Researcher: This site on glutaredoxin 2 from Nitrosomonas mixes exposed leucines and aromatic rings with charged, mostly acidic side chains. An antibody Fv has to cover the greasy parts without leaving buried charges unpartnered.

Target: MNNRAELRKLIVYGREGCHLCEDMIASLGDLQKEFRFEFVVINIDKDENLTRLYNERVPVLFAVKEKKELCHYFLDLEAFNAYLA

Starting Fv: VH: EVQLLESGGGLVQPGGSLRLSCAASGFTFSDYLMSWVRQAPGKGLEWVSSIMPSTGATYYADSVKGRFTISRDNSKNTLYLQMNSLRAEDTAVYYCARLIHGKSAGAGAFDVWGQGTTVTVSS VL: QAVLTQPASLSASPGASASLTCTLRSGLNVRIFLIYWYQQKPGSPPQYLLRYYSDLFKQQGSGVPSRFSGSKDASANAGILLISGLQSEDEADYYCMIQRKTSPVFGGGTKLTVL

Predicted starting complex, target first:
Amino acid sequence: MNNRAELRKLIVYGREGCHLCEDMIASLGDLQKEFRFEFVVINIDKDENLTRLYNERVPVLFAVKEKKELCHYFLDLEAFNAYLA
Amino acid sequence: EVQLLESGGGLVQPGGSLRLSCAASGFTFSDYLMSWVRQAPGKGLEWVSSIMPSTGATYYADSVKGRFTISRDNSKNTLYLQMNSLRAEDTAVYYCARLIHGKSAGAGAFDVWGQGTTVTVSS
Amino acid sequence: QAVLTQPASLSASPGASASLTCTLRSGLNVRIFLIYWYQQKPGSPPQYLLRYYSDLFKQQGSGVPSRFSGSKDASANAGILLISGLQSEDEADYYCMIQRKTSPVFGGGTKLTVL
């Protein structure tokens, strides 16, 4: 059971020059004006294990505490809102 | 100047097949999600299919799933739609569309459209 | 039970404003969707106008005049495209769209007549 009072922490796995990554990051920045959460961006190309996992899937939005992917390629607002609810 | 140019439309009988092409220019084609959107005569817009910039994921509307196959050739900057088992309700103008990546956050929007190619399915 | 419902037509006078509605079906909440708008003139493909989630999360398409704006009417469960200072060139078909996971869904379109 999620405690909605806790600050949610998300990761965007992305890479330099990734247009979809830029769009997801920008949208998350706008959503922080509406919702309480943190996110960090991790460049997968700086870690061989991350590159192996995500090379053809960036951007990936990942929920840190729940250890699960919420969406990839595009921000899924239905999944995002269900996660934060 | 970003351009998309569709071709391959025509008249076909029910049960027949057609392959549509979309030639892209003026942008790095391999970086963009590409889609087909159709418009039946006098009707609205209907999303048909999308293909990711990577070699992986394809997505289809329920109305075409199992009959249509989207593909791309990044070396030729070309998007394809193979349409099999065509039905009268597939009659439409088929647009090639690019899903946005510009400097603004327009993700999820179709910012560039071709002129369309017409598919008519009738006996 | 269309996912998005738009009135088939709307008329307004030059210089006035038009509000075009895009109503989400029961079970979907307009508050959580990013609403996209497109304009289509006869014989032409659609053109992207703008998207709207909130006044803090919105985006105008490139070259789209500021007299086009988005909003929401939560009580009607609807997205709104507002066109102010109507000009004859605004006469067109207008489509709303939402993204459902990886599946774009369009409304049926509204023909706007400026008379």

Modeller: All the structures and binding effects here are computed, and none is measured. H: and L: mark the binder's heavy and light chains, and residues without a prefix are the target's. Numbering is sequential along each chain.

Researcher: L:Leu28, in CDR-L1, only grazes Glu78. Is predicted binding lost with L:Leu28Glu?

Modeller: Yes, predicted binding declines sharply, so the start remains the running best. The mutant cannot be placed reliably on the target, leaving no contacts to interpret. Repulsion between the new carboxylate and Glu78 is one possible cause.

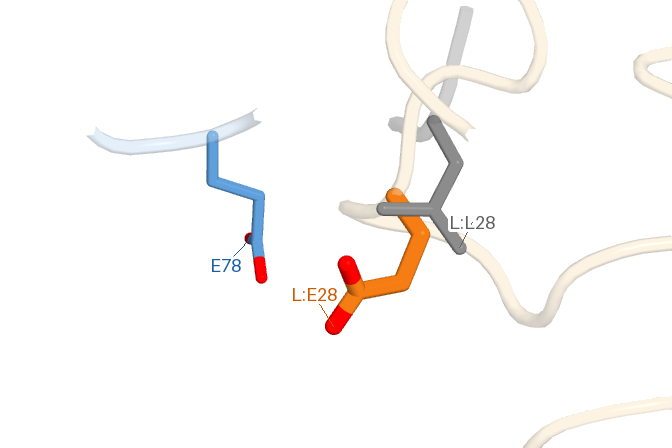
L:Leu28Glu beside Glu78, with the old side chain gray, the new one orange and the target's residues blue. Each close-up shows one of several predicted models, with close polar atoms joined by dashes; a bond that most other predictions lack is treated as absent in the text.

Researcher: H:Leu33 in CDR-H1 rests on Phe74, and L:Leu56 in CDR-L2 on Lys33. Should a mutant with both H:Leu33Val and L:Leu56Gly bind better or worse than the running best?

Modeller: Better; predicted binding improves, and both mutations carry forward. The valine meets Leu20 as well as Phe74, while the glycine just brushes Asp30, Lys33 and Glu34. Elsewhere, L:Lys101 gains a salt bridge to Asp76. The compact valine may suit the hydrophobic patch, but neither mutation can be credited alone.

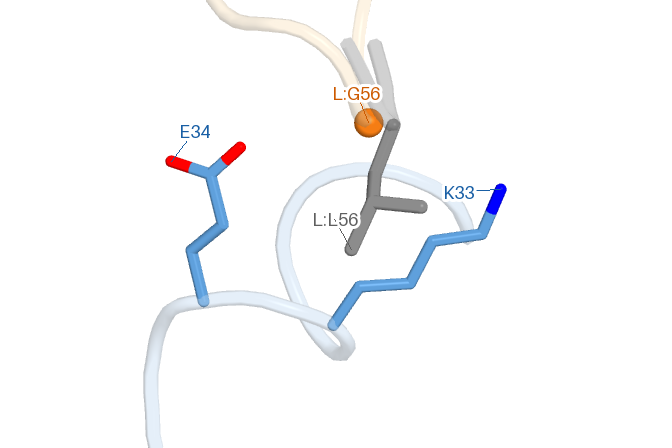
L:Leu56Gly with target Lys33 and Glu34.

Researcher: That glycine makes only glancing contact with the target helix. Does L:Gly56Phe reduce the modelled affinity?

Modeller: No, modelled affinity seems steady, and the glycine stays. The ring lies against Lys33 and Glu34, but covering these flexible, charged side chains probably offers little hydrophobic reward.

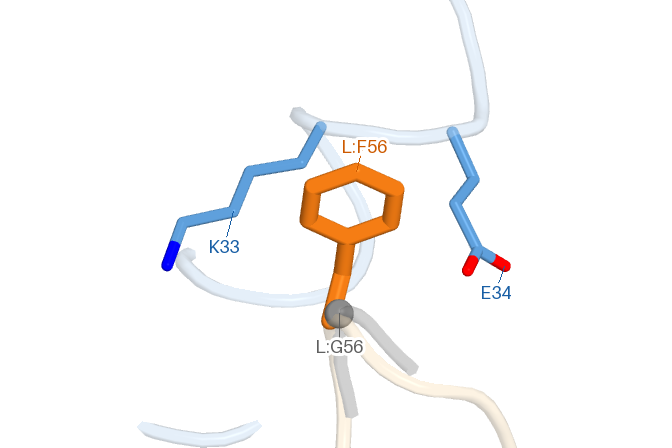
L:Gly56Phe with target Lys33 and Glu34.

Researcher: L:Phe33 in CDR-L1 leans on Glu78. Is binding expected to weaken with L:Phe33Leu?

Modeller: Yes, predicted binding declines, so the phenylalanine stays. Leucine still meets Glu78, though perhaps less fully than a flat ring. H:Thr55 also loses its hydrogen bond to Tyr73, which suggests a shift across the interface.

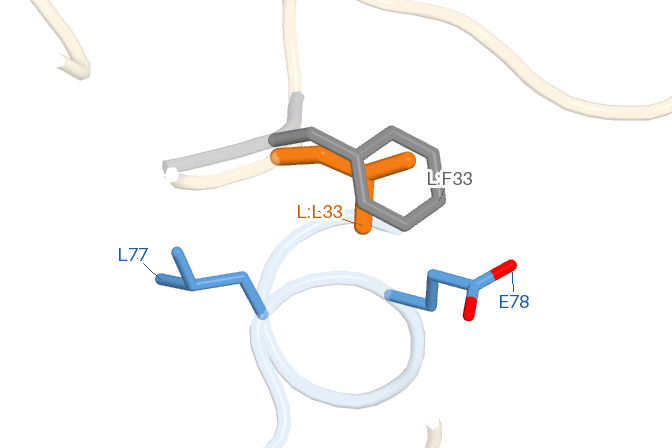
L:Phe33Leu with target Leu77 and Glu78.

Researcher: H:Ile100 in CDR-H3 hardly reaches Asp23. I'm deciding whether to order H:Ile100Ala. Is it predicted to bind better or worse?

Modeller: Better; predicted binding improves greatly, making this the running best. Alanine hardly reaches Asp23 either, but H:Lys103 now forms a salt bridge with Asp30, while also approaching the like charge of Lys33. Removing a bulky, branched side chain may let the loop settle more favorably.

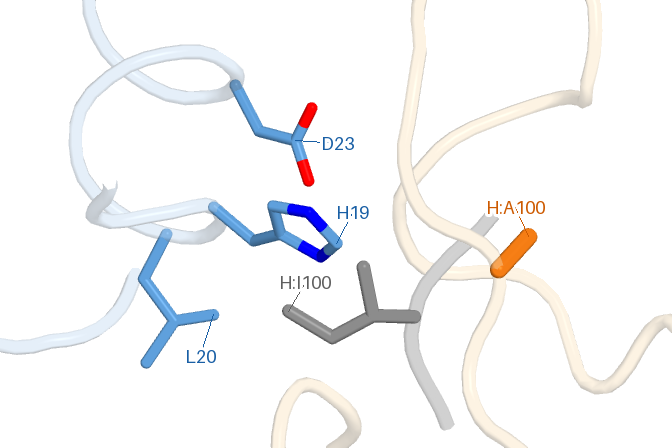
H:Ile100Ala with target His19, Leu20 and Asp23.

Researcher: Its neighbor H:His101 sits against His19, Glu22 and Asp23, hydrogen bonding to both acids and the His19 backbone. Does H:His101Gln reduce computed affinity?

Modeller: Yes, computed affinity seems to decrease, and the histidine is kept. Glutamine retains only the packing on His19. New contacts appear from H:Thr55 to Tyr73, H:Lys103 to Ala26 and L:Tyr53 to Phe35, but they apparently cannot replace the histidine's hydrogen bonds.

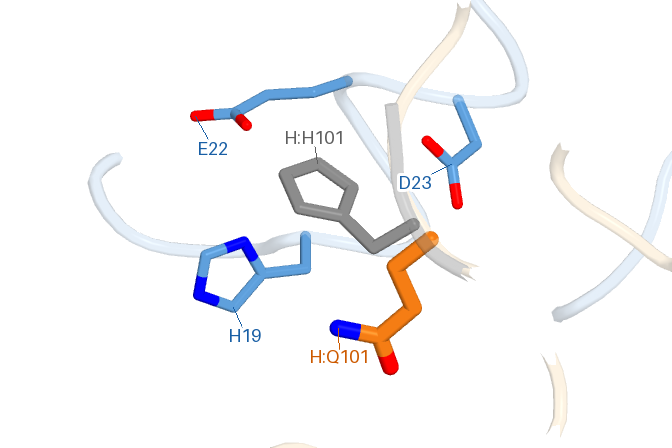
H:His101Gln with target His19, Glu22 and Asp23.

Researcher: L:Ser54 in CDR-L2 hydrogen bonds to Glu34. Is predicted binding lost with L:Ser54Ile?

Modeller: Yes, it is predicted to decline steeply, so the serine stays. Isoleucine presses on Glu34 with no donor to offer, likely leaving the carboxylate shielded and unsatisfied. The L:Gly56 backbone also loses a hydrogen bond to Lys33. New ones from H:Asp31 to His19 and L:Tyr53 to Asn81 do not seem to compensate.

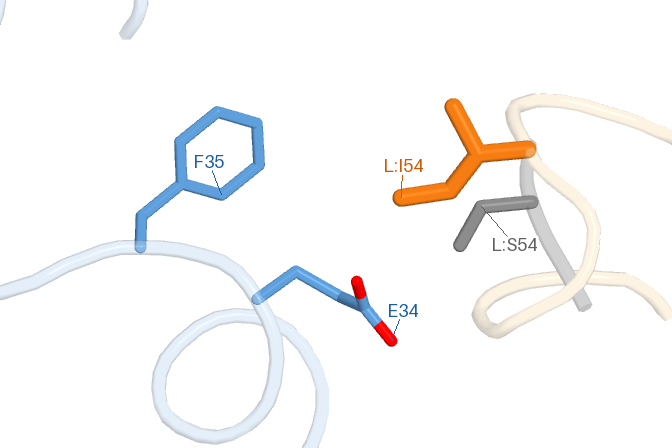
L:Ser54Ile with target Glu34 and Phe35.

Researcher: H:Met52 in CDR-H2 lies across Tyr73 and Phe74 on a target loop. Should H:Met52Tyr bind better or worse than the running best?

Modeller: Worse; predicted binding drops a long way, and the methionine remains. Tyrosine touches the same two rings, but L:Thr102 loses contact with Phe74. Flexible methionine can probably mold itself to a space where a rigid ring displaces its neighbors.

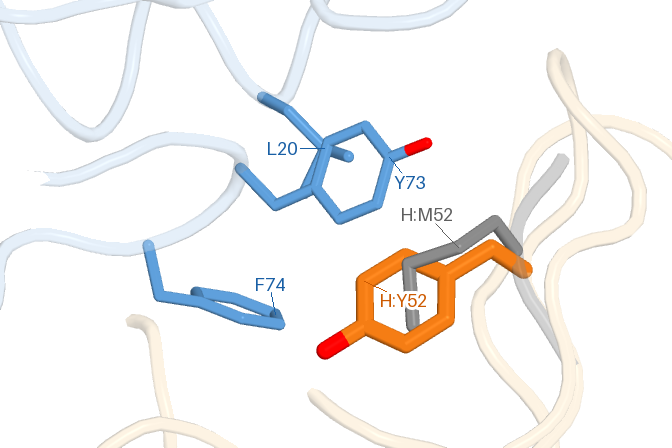
H:Met52Tyr with target Leu20, Tyr73 and Phe74.

Researcher: The H:Gly102 backbone in CDR-H3 hydrogen bonds to Asp23, and L:Arg100 in CDR-L3 forms a salt bridge with Glu78. Do H:Gly102Asn and L:Arg100His together reduce modelled affinity?

Modeller: Yes, modelled affinity seems to decrease greatly, and neither is kept. Asparagine preserves the backbone bond and adds packing on Asp23, but the shorter, mostly neutral histidine scarcely reaches Glu78. H:Lys103 leaves Asp30 and Lys33, and L:Thr102 leaves Phe74, although H:Asp31 gains a hydrogen bond to His19 and L:Tyr53 one to Asn81. The lost salt bridges are a plausible cause, but the mutations' effects cannot be separated.

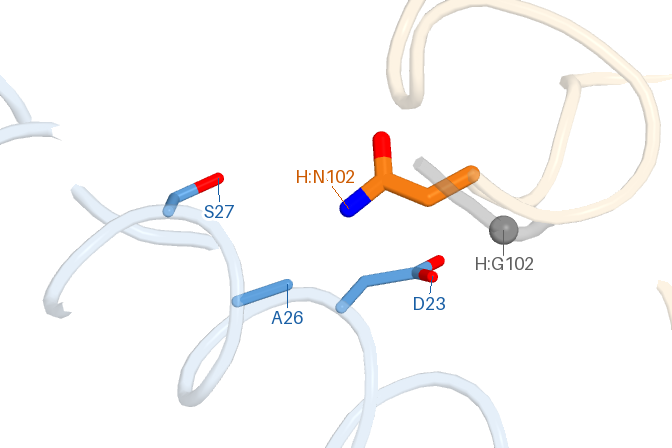
H:Gly102Asn with target Asp23, Ala26 and Ser27.

Researcher: H:Val33 touches Leu20 and Phe74. Is binding expected to weaken with H:Val33Ile?

Modeller: Yes, predicted binding declines, so the valine stays. Isoleucine keeps Phe74 but loses Leu20, and H:Leu99 comes off Phe74. Even one extra carbon may disturb the fit of this cluster.

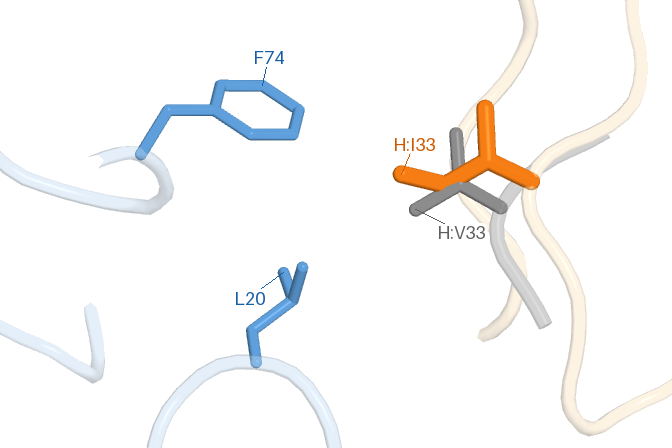
H:Val33Ile with target Leu20 and Phe74.

Researcher: L:Ile32 in CDR-L1 rests against Glu78 and Asn81. If I order L:Ile32Leu, should I expect better or worse binding?

Modeller: Worse; predicted binding drops, and the isoleucine is retained. Leucine touches Asn81 but no longer Glu78. The two side chains are the same size, so the branch position probably decides whether both helix residues are reached.

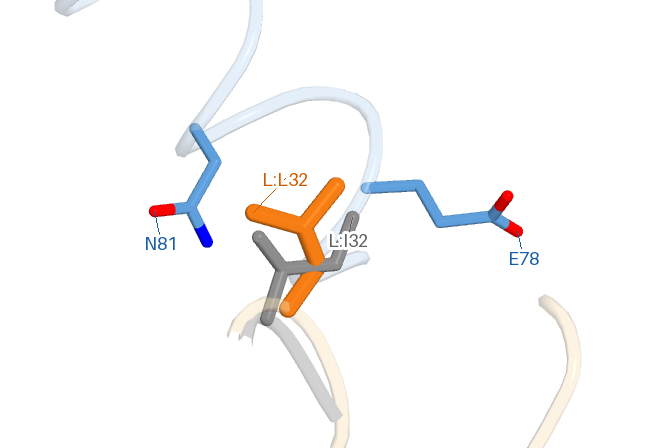
L:Ile32Leu with target Glu78 and Asn81.

Researcher: L:Pro104 in CDR-L3 makes no consistent contact with the target. Does L:Pro104Trp reduce computed affinity?

Modeller: No, computed affinity seems to increase, and this mutant becomes the running best. The tryptophan reaches Phe74, L:Gln99 joins it there, and H:Thr55 settles against Tyr73. The large indole plausibly fills unused space beside the target's aromatic loop.

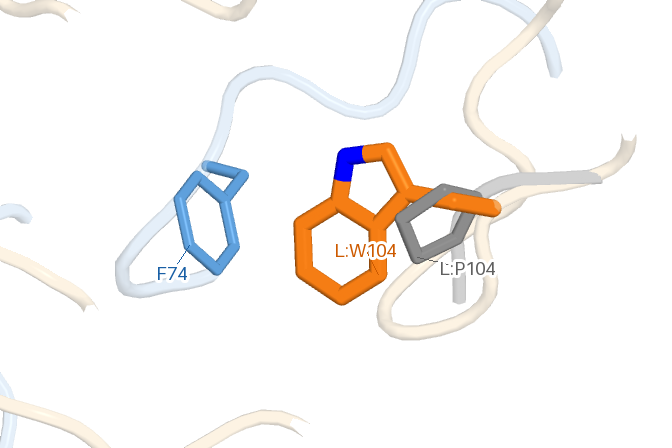
L:Pro104Trp with target Phe74.

Researcher: With that tryptophan in place, L:Ile32 still meets Glu78 and Asn81. Is predicted binding lost with L:Ile32Leu in this background?

Modeller: Yes, predicted binding declines again, and the isoleucine stays. Leucine once more gives up Glu78. L:Tyr53 gains a hydrogen bond to Asn81 and L:Phe57 reaches Leu77, while H:Thr55 slips off Tyr73. The repeated loss at Glu78 supports a local preference for isoleucine's shape.

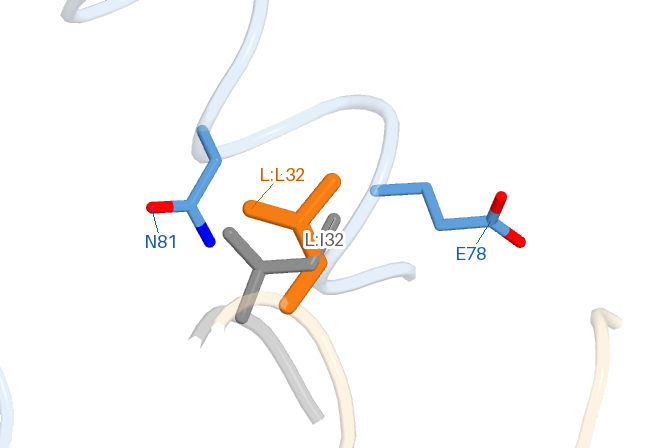
L:Ile32Leu beside target Glu78 and Asn81.

Researcher: Back at L:Ser54, which hydrogen bonds to Glu34, should L:Ser54Arg bind better or worse than the running best?

Modeller: Worse; predicted binding drops, so the serine is kept. Arginine lies along Glu34, forms a salt bridge with it and hydrogen bonds to the Asp30 backbone, so the contacts don't explain the result. Since isoleucine also fares poorly, this position may need a small side chain.

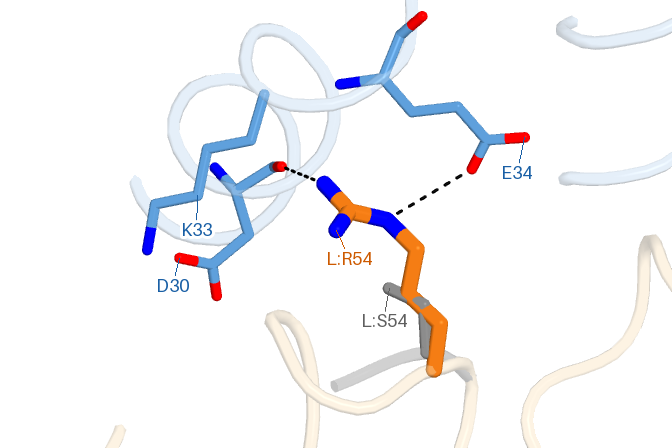
L:Ser54Arg with target Asp30, Lys33 and Glu34.

Researcher: H:Lys103 in CDR-H3 pairs with Asp30 and sits near Lys33. Does H:Lys103His reduce modelled affinity?

Modeller: No, modelled affinity seems steady, and the lysine stays. Histidine touches Ala26 and hydrogen bonds to Asp30. Those contacts, with less repulsion from Lys33, may balance the lost salt bridge.

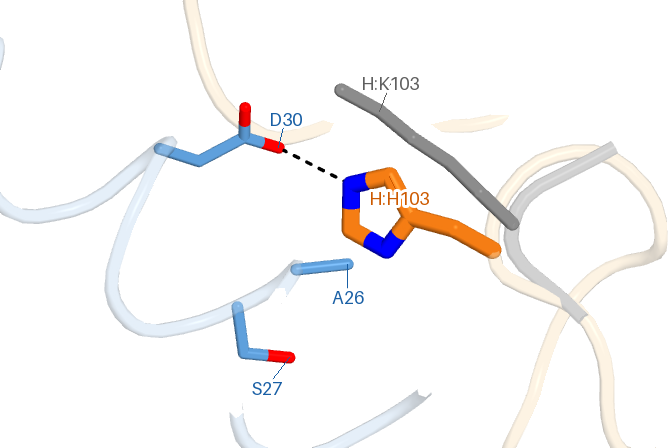
H:Lys103His with target Ala26, Ser27 and Asp30.

Researcher: Which design ranks highest overall?

Modeller: The one carrying H:Leu33Val, H:Ile100Ala, L:Leu56Gly and L:Pro104Trp, which is predicted to bind far better than the start.

Its sequence: VH: EVQLLESGGGLVQPGGSLRLSCAASGFTFSDYVMSWVRQAPGKGLEWVSSIMPSTGATYYADSVKGRFTISRDNSKNTLYLQMNSLRAEDTAVYYCARLAHGKSAGAGAFDVWGQGTTVTVSS VL: QAVLTQPASLSASPGASASLTCTLRSGLNVRIFLIYWYQQKPGSPPQYLLRYYSDGFKQQGSGVPSRFSGSKDASANAGILLISGLQSEDEADYYCMIQRKTSWVFGGGTKLTVL

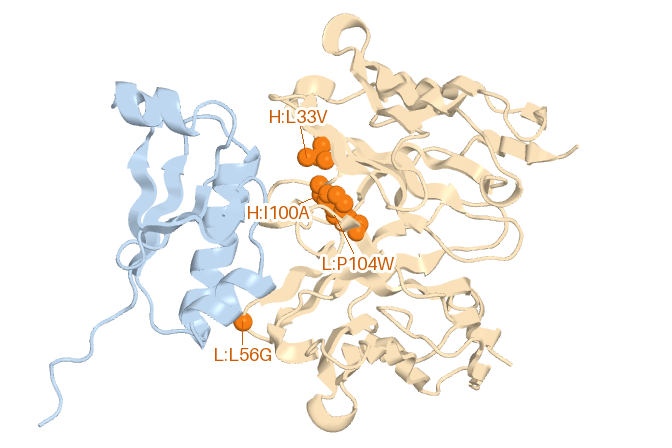
The whole final complex, with the target pale blue, the binder pale orange and the side chains that differ from the start as orange spheres.

Researcher: What does this target want from a binder?

Modeller: The predictions favor a closely fitted, largely hydrophobic pocket around Phe74, built from compact H:Val33, flexible H:Met52, H:Leu99 and large L:Trp104. On the helices, aromatic L:Tyr53 and L:Phe57 cover Leu31, while branched L:Ile32 and the L:Phe33 ring lie against Glu78, and H:His101 meets His19.

They also favor polar partners for the acids: the H:Gly102 backbone for Asp23, lysine or histidine at H:103 for Asp30, small L:Ser54 for Glu34, and positive L:Lys101 and L:Arg100 for Asp76 and Glu78. A small residue suits H:100, whereas L:56 accepts glycine or phenylalanine.

The predictions argue against an acid at L:28, bulk at L:54, a rigid ring at H:52 and glutamine at H:101. Even conservative hydrophobic swaps at H:33, L:32 and L:33 are expected to cost affinity.